Designing a minibinder for imidazole glycerol phosphate synthase subunit HisH

Target sequence: MTHTAIVHLGAGNTASVLFALERLGADARITADPVEIAEAERLVLPGVGAAGYAMEQMAALGLTDIIKGFERPLLGLCLGQQLLFAESEENGGASMLGFIPGRVTRMPVRDDLPVPHMGWSQLHNLEDDPLLQGVVEGDYAYFVHSYACPDTPATIACADYGAEVPAMVRTGNRWGCQFHPERSAKAGARILKNFLELPA

Starting binder: MTPKELVNMFLNALMDVMDDNPNSFTKEERDDIFDVFDNYDVNKMSDELYDEMYEYVKEYYKEGLDKLSVEDVRELIKKFKSLQ

The predicted pose of the binder on its target:
Amino acid sequence: MTHTAIVHLGAGNTASVLFALERLGADARITADPVEIAEAERLVLPGVGAAGYAMEQMAALGLTDIIKGFERPLLGLCLGQQLLFAESEENGGASMLGFIPGRVTRMPVRDDLPVPHMGWSQLHNLEDDPLLQGVVEGDYAYFVHSYACPDTPATIACADYGAEVPAMVRTGNRWGCQFHPERSAKAGARILKNFLELPA
Amino acid sequence: MTPKELVNMFLNALMDVMDDNPNSFTKEERDDIFDVFDNYDVNKMSDELYDEMYEYVKEYYKEGLDKLSVEDVRELIKKFKSLQ
Repeated sequence: MTHTAIVHLGAGNTASVLFALERLGADARITADPVEIAEAERLVLPGVGAAGYAMEQMAALGLTDIIKGFERPLLGLCLGQQLLFAESEENGGASMLGFIPGRVTRMPVRDDLPVPHMGWSQLHNLEDDPLLQGVVEGDYAYFVHSYACPDTPATIACADYGAEVPAMVRTGNRWGCQFHPERSAKAGARILKNFLELPA
Repeated sequence: MTPKELVNMFLNALMDVMDDNPNSFTKEERDDIFDVFDNYDVNKMSDELYDEMYEYVKEYYKEGLDKLSVEDVRELIKKFKSLQ
């Protein structure tokens, strides 16, 4: 049990996540194998696309209970952060992993702020958390998302896109980031390095 | 488009090419792509590099018409590194 498992749910390309982790010295593997996931030292839950589809694929692959019961460090990326919440309104609604109460909802469209939120936004309201060591107020991260998590006590970093958007969340040994750290330059690489250095 | 916006679009295009062609780059080339992300100084961009990058990035994002090729990425990485 010496690897970081990147969960493959049948959608999206995760090669850049794999390469970002390998560049940081990780023994990372893209896998849908329940045994490899259950035995992993760390788990990365990536995702693009729709919450309902991701949850259906997780169930079809027999991974739902394994991921829910995973007690070592877990990091959700983009959609993967949203999956940590109880439900999403996306595509008529979906129940998700439910580690954090609340409902993921579509961001409101404003004249000067299109949806999706796509581009570089600054991180602020950084909590004192191991994943944020060496990350400073105003560091940029790359976002591409149409839905946002609600602000809860789990929020550990925010971004401003018309309203405050939870940019990172944590509950226990489970973290999420709404941005793509593999595309977020030095700040993103720092967050991934901090994740790899967590006690497992 | 500002130079910062162009650089940001270009960096995302590099990642997209790497994601679409995971076996087409050596480890050194992949590390170079990440190094460009980590160390690029937009304040050093020449007008000529801006124009050249703009042509590639604009085509990449223009309704899915063209993407940067693996060879395009190699050429642009070399040009970016010469500016850093």

All structures and binding effects described here are computed, and none has been measured.

What do D19F and D35M do to the starting design? The binder's Asp19, in helix 1, hydrogen-bonds to the target's Asn13 and Ser16 and forms a salt bridge with Arg183. Asp35, in helix 2, pairs with the target's Arg23.

Prediction: The candidate ranks far worse, with no reliable binding pose. Neither new side chain can form a salt bridge, which probably leaves both arginines without these partners.

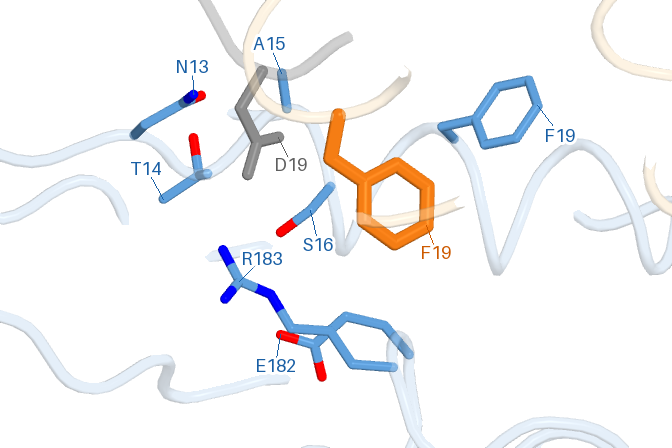
D19F near the target's Asn13, Ser16 and Arg183, with the old side chain gray, the new one orange and target residues blue. Only one of the repeated predictions is pictured each time, with dashes for its possible hydrogen bonds; only those that persist from model to model count as bonds in the text.

How does the starting design respond to R30Y with D38S? Both are in helix 2, where Arg30 lies against the target's Phe19, and Asp38 pairs with its Arg23 and touches Lys186.

Prediction: A far weaker binder is expected, and its placement is uncertain. Losing an acid beside two basic target residues is a plausible cause, though the tyrosine may also fit poorly.

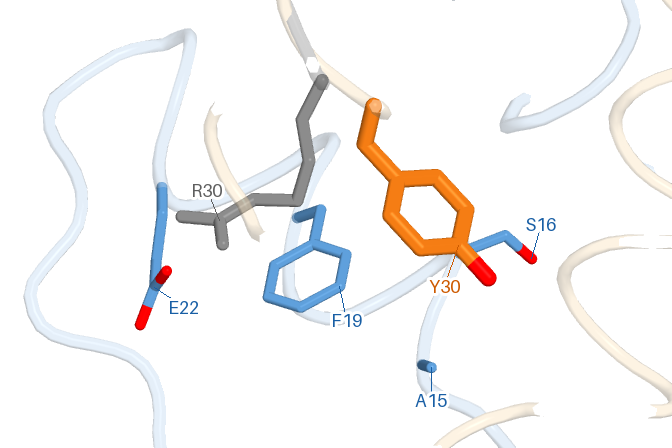
R30Y near the target's Ser16, Phe19 and Glu22.

What if D19F is paired with N12S? The binder's Asn12, in helix 1, rests on the target's Tyr142, while Asp19 makes the polar contacts described above.

Prediction: This pair greatly destabilizes the modelled complex, leaving no dependable pose. Both candidates containing D19F fare badly, suggesting that this polar site needs its small acid, although the substitution is never tested alone.

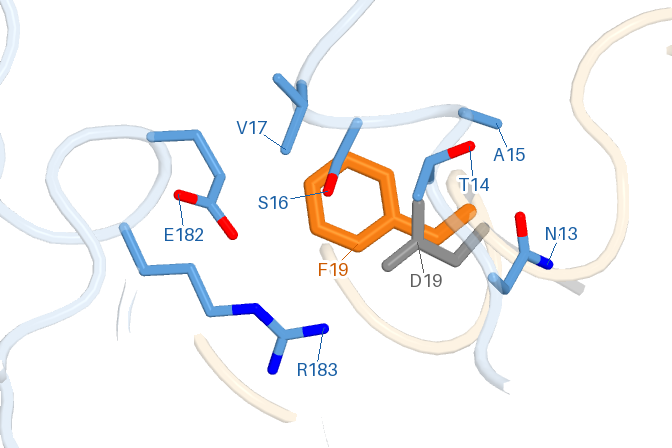
D19F, laid onto the earlier design's pose, near the target's Asn13, Ser16 and Arg183.

What happens with N12M and V42P? Asn12 touches only the target's Tyr142, and Val42, in the loop after helix 2, has no consistent contact.

Prediction: The pair is computed to be favorable and becomes the best design so far. Met12 reaches the target's Trp120, Tyr142 and Arg183, and Pro42 meets Trp120. The binder's Asn43 gains contact with Tyr140, while its Asn8 leaves Trp120. Better nonpolar coverage of this aromatic patch probably helps, through either substitution or both.

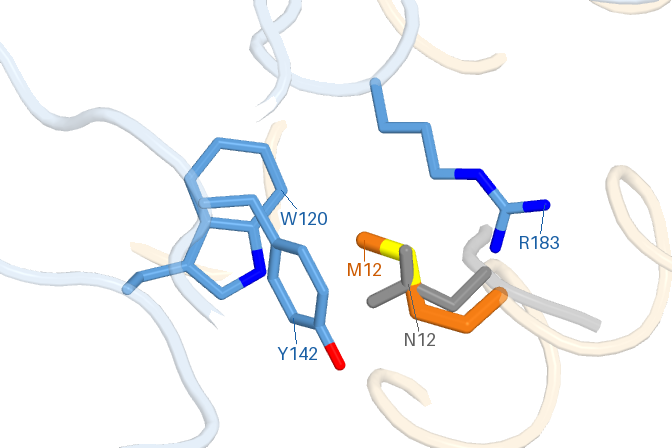
N12M beside the target's Trp120, Tyr142 and Arg183.

Building on that design, what do M15F and F37N change? The binder's Met15, in helix 1, leans on the target's Arg183. Phe37, in helix 2, only grazes Arg183 and Ala185.

Prediction: The candidate ranks better, and both substitutions are kept. Phe15 stays against Arg183, while Asn37 hydrogen-bonds to that residue's backbone. The binder's Asn8 returns to Trp120, and Asp19 loses some packing with Ser16. An aromatic ring can interact well with arginine's flat, charged tip, but the ring's share cannot be separated from the asparagine's.

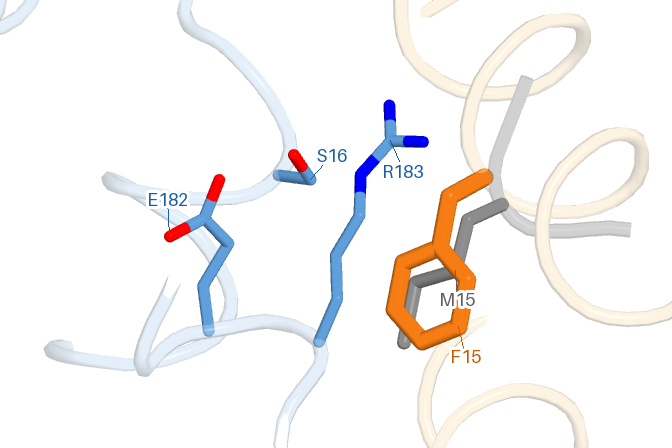
M15F near the target's Ser16, Glu182 and Arg183.

How do the loop substitutions P42I and K44Q compare? The binder's Pro42 now contacts the target's Trp120 and Tyr140, and Lys44 sits near the similarly charged Lys186.

Prediction: They are computed to be harmless but bring no gain, so neither is kept. Ile42 touches the same two rings, and Gln44 has no lasting contact. Nonpolar packing seems to matter more at position 42 than proline's rigidity.

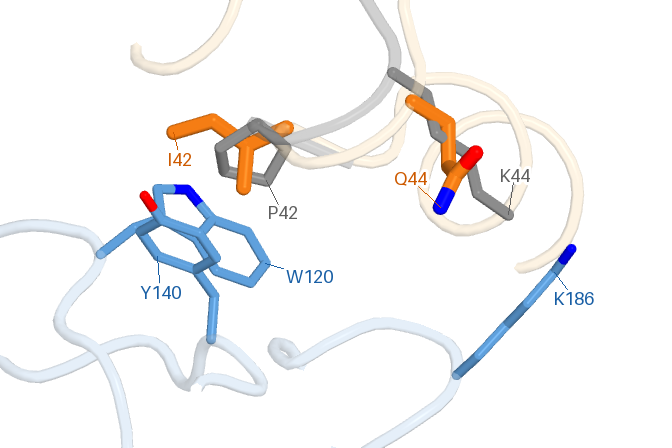
P42I and K44Q with the target's Trp120, Tyr140 and Lys186.

What about D20H with K44E? The binder's Asp20, in helix 1, hydrogen-bonds to the target's Asn13, and Lys44 faces its Lys186.

Prediction: The ranking is about the same, and the best design so far stands. His20 loses the hydrogen bond, while Glu44 forms a salt bridge with Lys186. The effects may cancel, or both contacts may count for little.

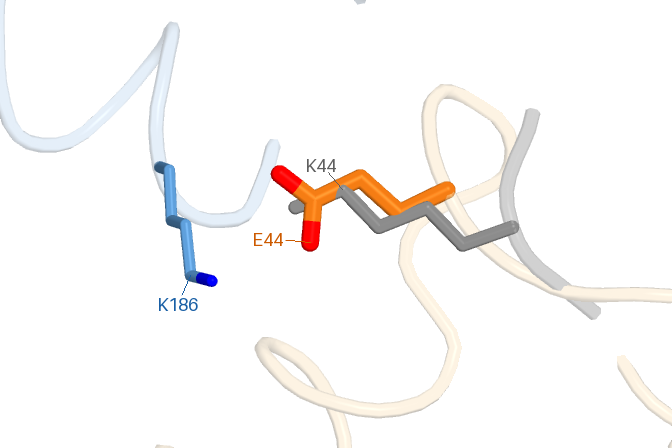
K44E beside the target's Lys186.

Does N8Q alone make a difference? The binder's Asn8, in helix 1, lies against the target's Trp120.

Prediction: The substitution is computed to be neutral and is not adopted. Gln8 also touches Trp120, so the longer amide appears to do the same job.

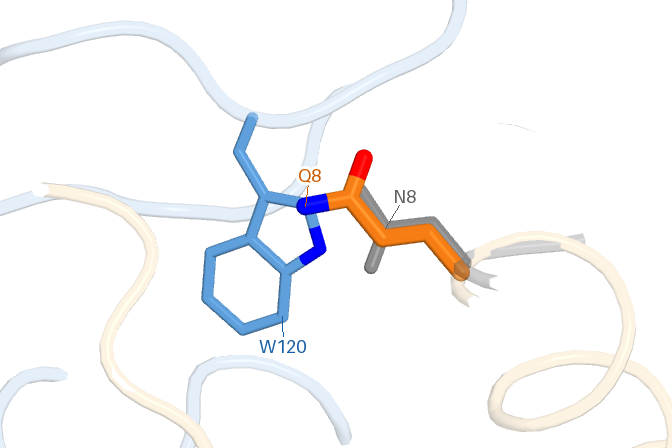
N8Q beside the target's Trp120.

What follows from F15E with D20Y? The binder's Phe15 rests on the target's Arg183, and Asp20 bonds to its Asn13.

Prediction: The pair is expected to be very harmful, and no trustworthy pose emerges. Glutamate beside arginine looks attractive, but it gives up nonpolar packing and adds charge near the binder's Asp16 and Asp19. Since position 20 accepted histidine, F15E is the likelier cause, though the bulkier tyrosine could contribute.

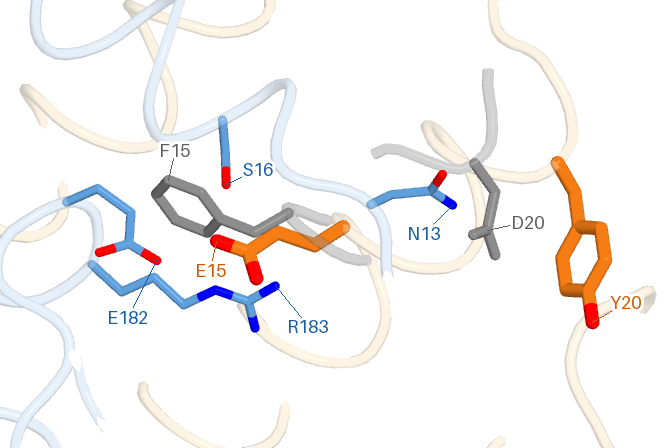
F15E and D20Y, laid onto the earlier design's pose, near the target's Asn13, Ser16, Glu182 and Arg183.

What does D41A do? The binder's Asp41 lies in the loop next to Pro42 and has no regular target contact.

Prediction: The candidate is expected to be a stronger binder and becomes the best design so far. Ala41 settles against the target's Trp120. A methyl group probably suits that ring better than a carboxylate, which is costly to strip of water. Here the gain belongs to a single substitution.

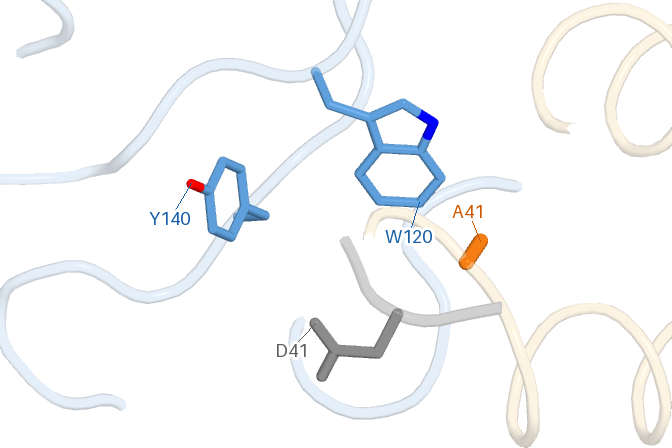
D41A near the target's Trp120 and Tyr140.

With Ala41 in place, how do N8Q and S82T fare? The binder's Asn8 now just brushes the target's Trp120, and Ser82, in helix 4, has no steady contact.

Prediction: The combination is computed to be unfavorable and is dropped. Gln8 contacts Trp120, while Thr82 gains no partner. Elsewhere, the binder's Asn43 meets Tyr140, Lys44 approaches Lys186, and Asp38 loses its salt bridge to Arg23. These charge changes may contribute, but the contacts do not show how either substitution would cause them.

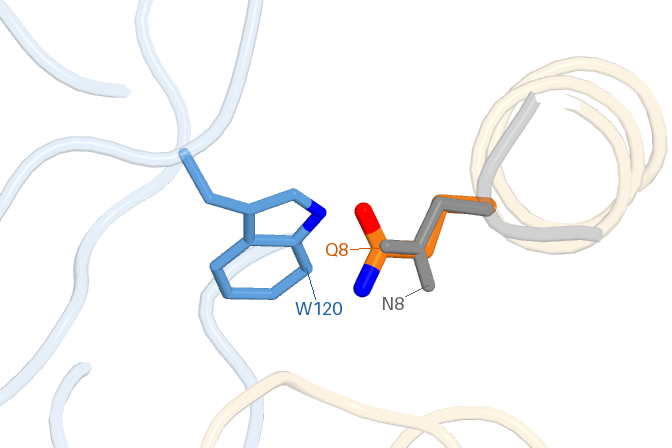
N8Q next to the target's Trp120.

What is the effect of F34V and D38E in helix 2? The binder's Phe34 spans the target's Phe19, Ala20 and Arg23. Asp38 pairs with Arg23 and touches Ala185 and Lys186.

Prediction: The candidate ranks worse and is set aside. Val34 reaches only Arg23, and Glu38 keeps Ala185 and Lys186 but loses the salt bridge. The binder's Ala41 also leaves Trp120. New contacts from its Asp31 to Arg23, and from Asn37 to Arg183 and the Ala185 backbone, apparently do not compensate. Both the ring's size and the acid's length may matter.

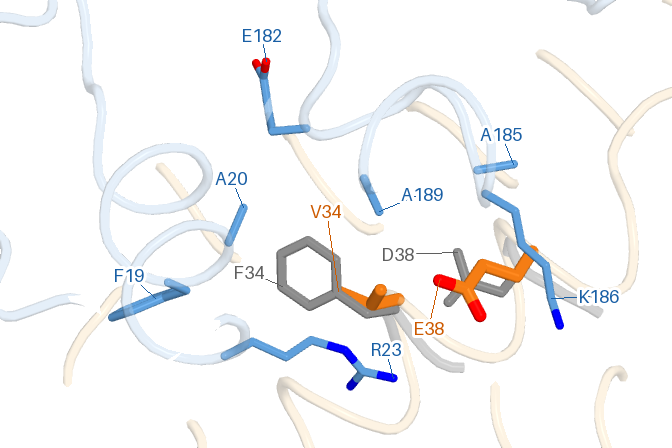
F34V and D38E near the target's Phe19, Ala20, Arg23, Ala185 and Lys186.

How does L14F affect the complex? The binder's Leu14 is in helix 1, with no persistent target contact.

Prediction: Little change is expected, and leucine stays. Phe14 finds no target partner either, so the extra bulk seems to add nothing to the interface.

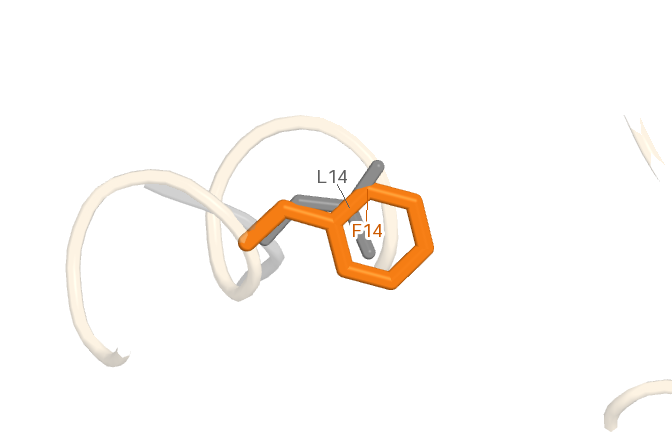
L14F, with no target residue near enough to draw.

And what of D51E? The binder's Asp51 lies in helix 3, away from the target.

Prediction: The computed ranking holds about level, and the substitution is not kept. Glu51 preserves the charge and likewise makes no contact.

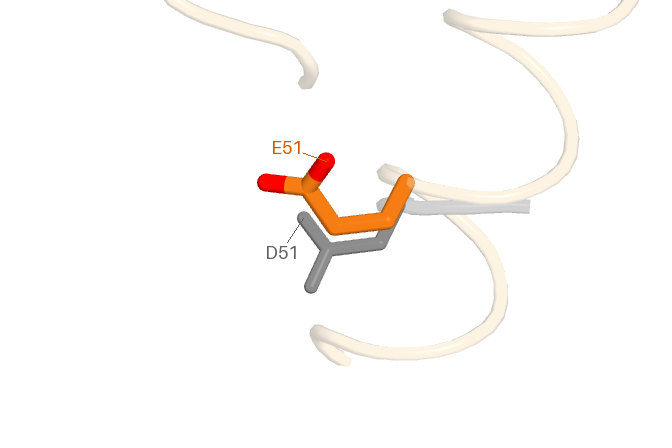
D51E, with no target residue close enough to show.

What comes of M1K with N37L? Met1, at the binder's start, has no stable target contact, and Asn37 hydrogen-bonds to the backbone of the target's Arg183.

Prediction: The pair is computed to be harmless, without improving on the best design so far. Lys1 gains no contact. Leu37 trades the hydrogen bond for packing with the target's Trp120, Arg183 and Ala185, and the binder's Asp38 gains a bond to the Lys186 backbone. Asparagine's hydrogen bond therefore looks replaceable.

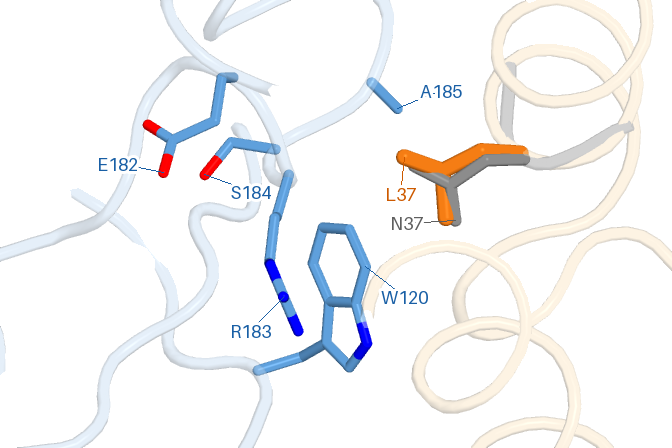
N37L near the target's Trp120, Arg183 and Ala185.

The best design overall carries N12M, M15F, F37N, D41A and V42P. It ranks far better than the start, and its interface is predicted with confidence.

Final sequence: MTPKELVNMFLMALFDVMDDNPNSFTKEERDDIFDVNDNYAPNKMSDELYDEMYEYVKEYYKEGLDKLSVEDVRELIKKFKSLQ

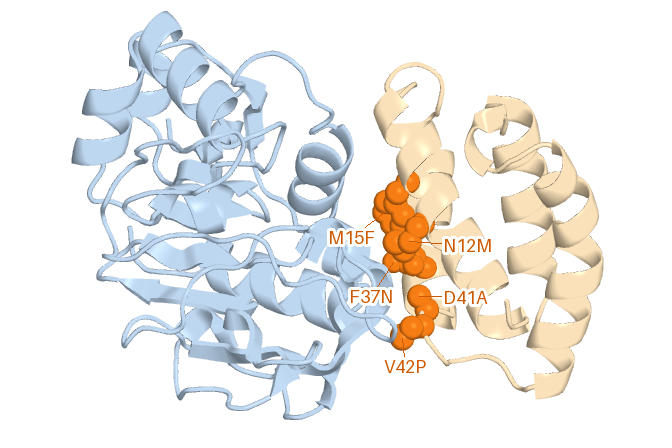
The whole final complex, with the target pale blue, the binder pale orange and side chains that differ from the start as orange spheres.

Against this target, the predictions favor nonpolar side chains over the aromatic patch of Trp120, Tyr140 and Tyr142: methionine at binder position 12, alanine at 41, and proline or isoleucine at 42. They favor phenylalanine at 15, against the target's Arg183, and at 34, across its Phe19, Ala20 and Arg23. The binder's Met18, Pro22 and Arg30 also cover the target's Phe19, while position 37 accepts asparagine or leucine.

The modelled interface also relies on binder acids, with Asp16 and Asp19 facing the target's Arg183, and Asp35 and Asp38 facing its Arg23. Asp19 additionally hydrogen-bonds to Ser16. The predictions argue against replacing Asp19, Asp35 or Asp38, shrinking Phe34 or putting an acid at 15, though each warning comes from paired substitutions. Changes away from the contact surface show no computed benefit.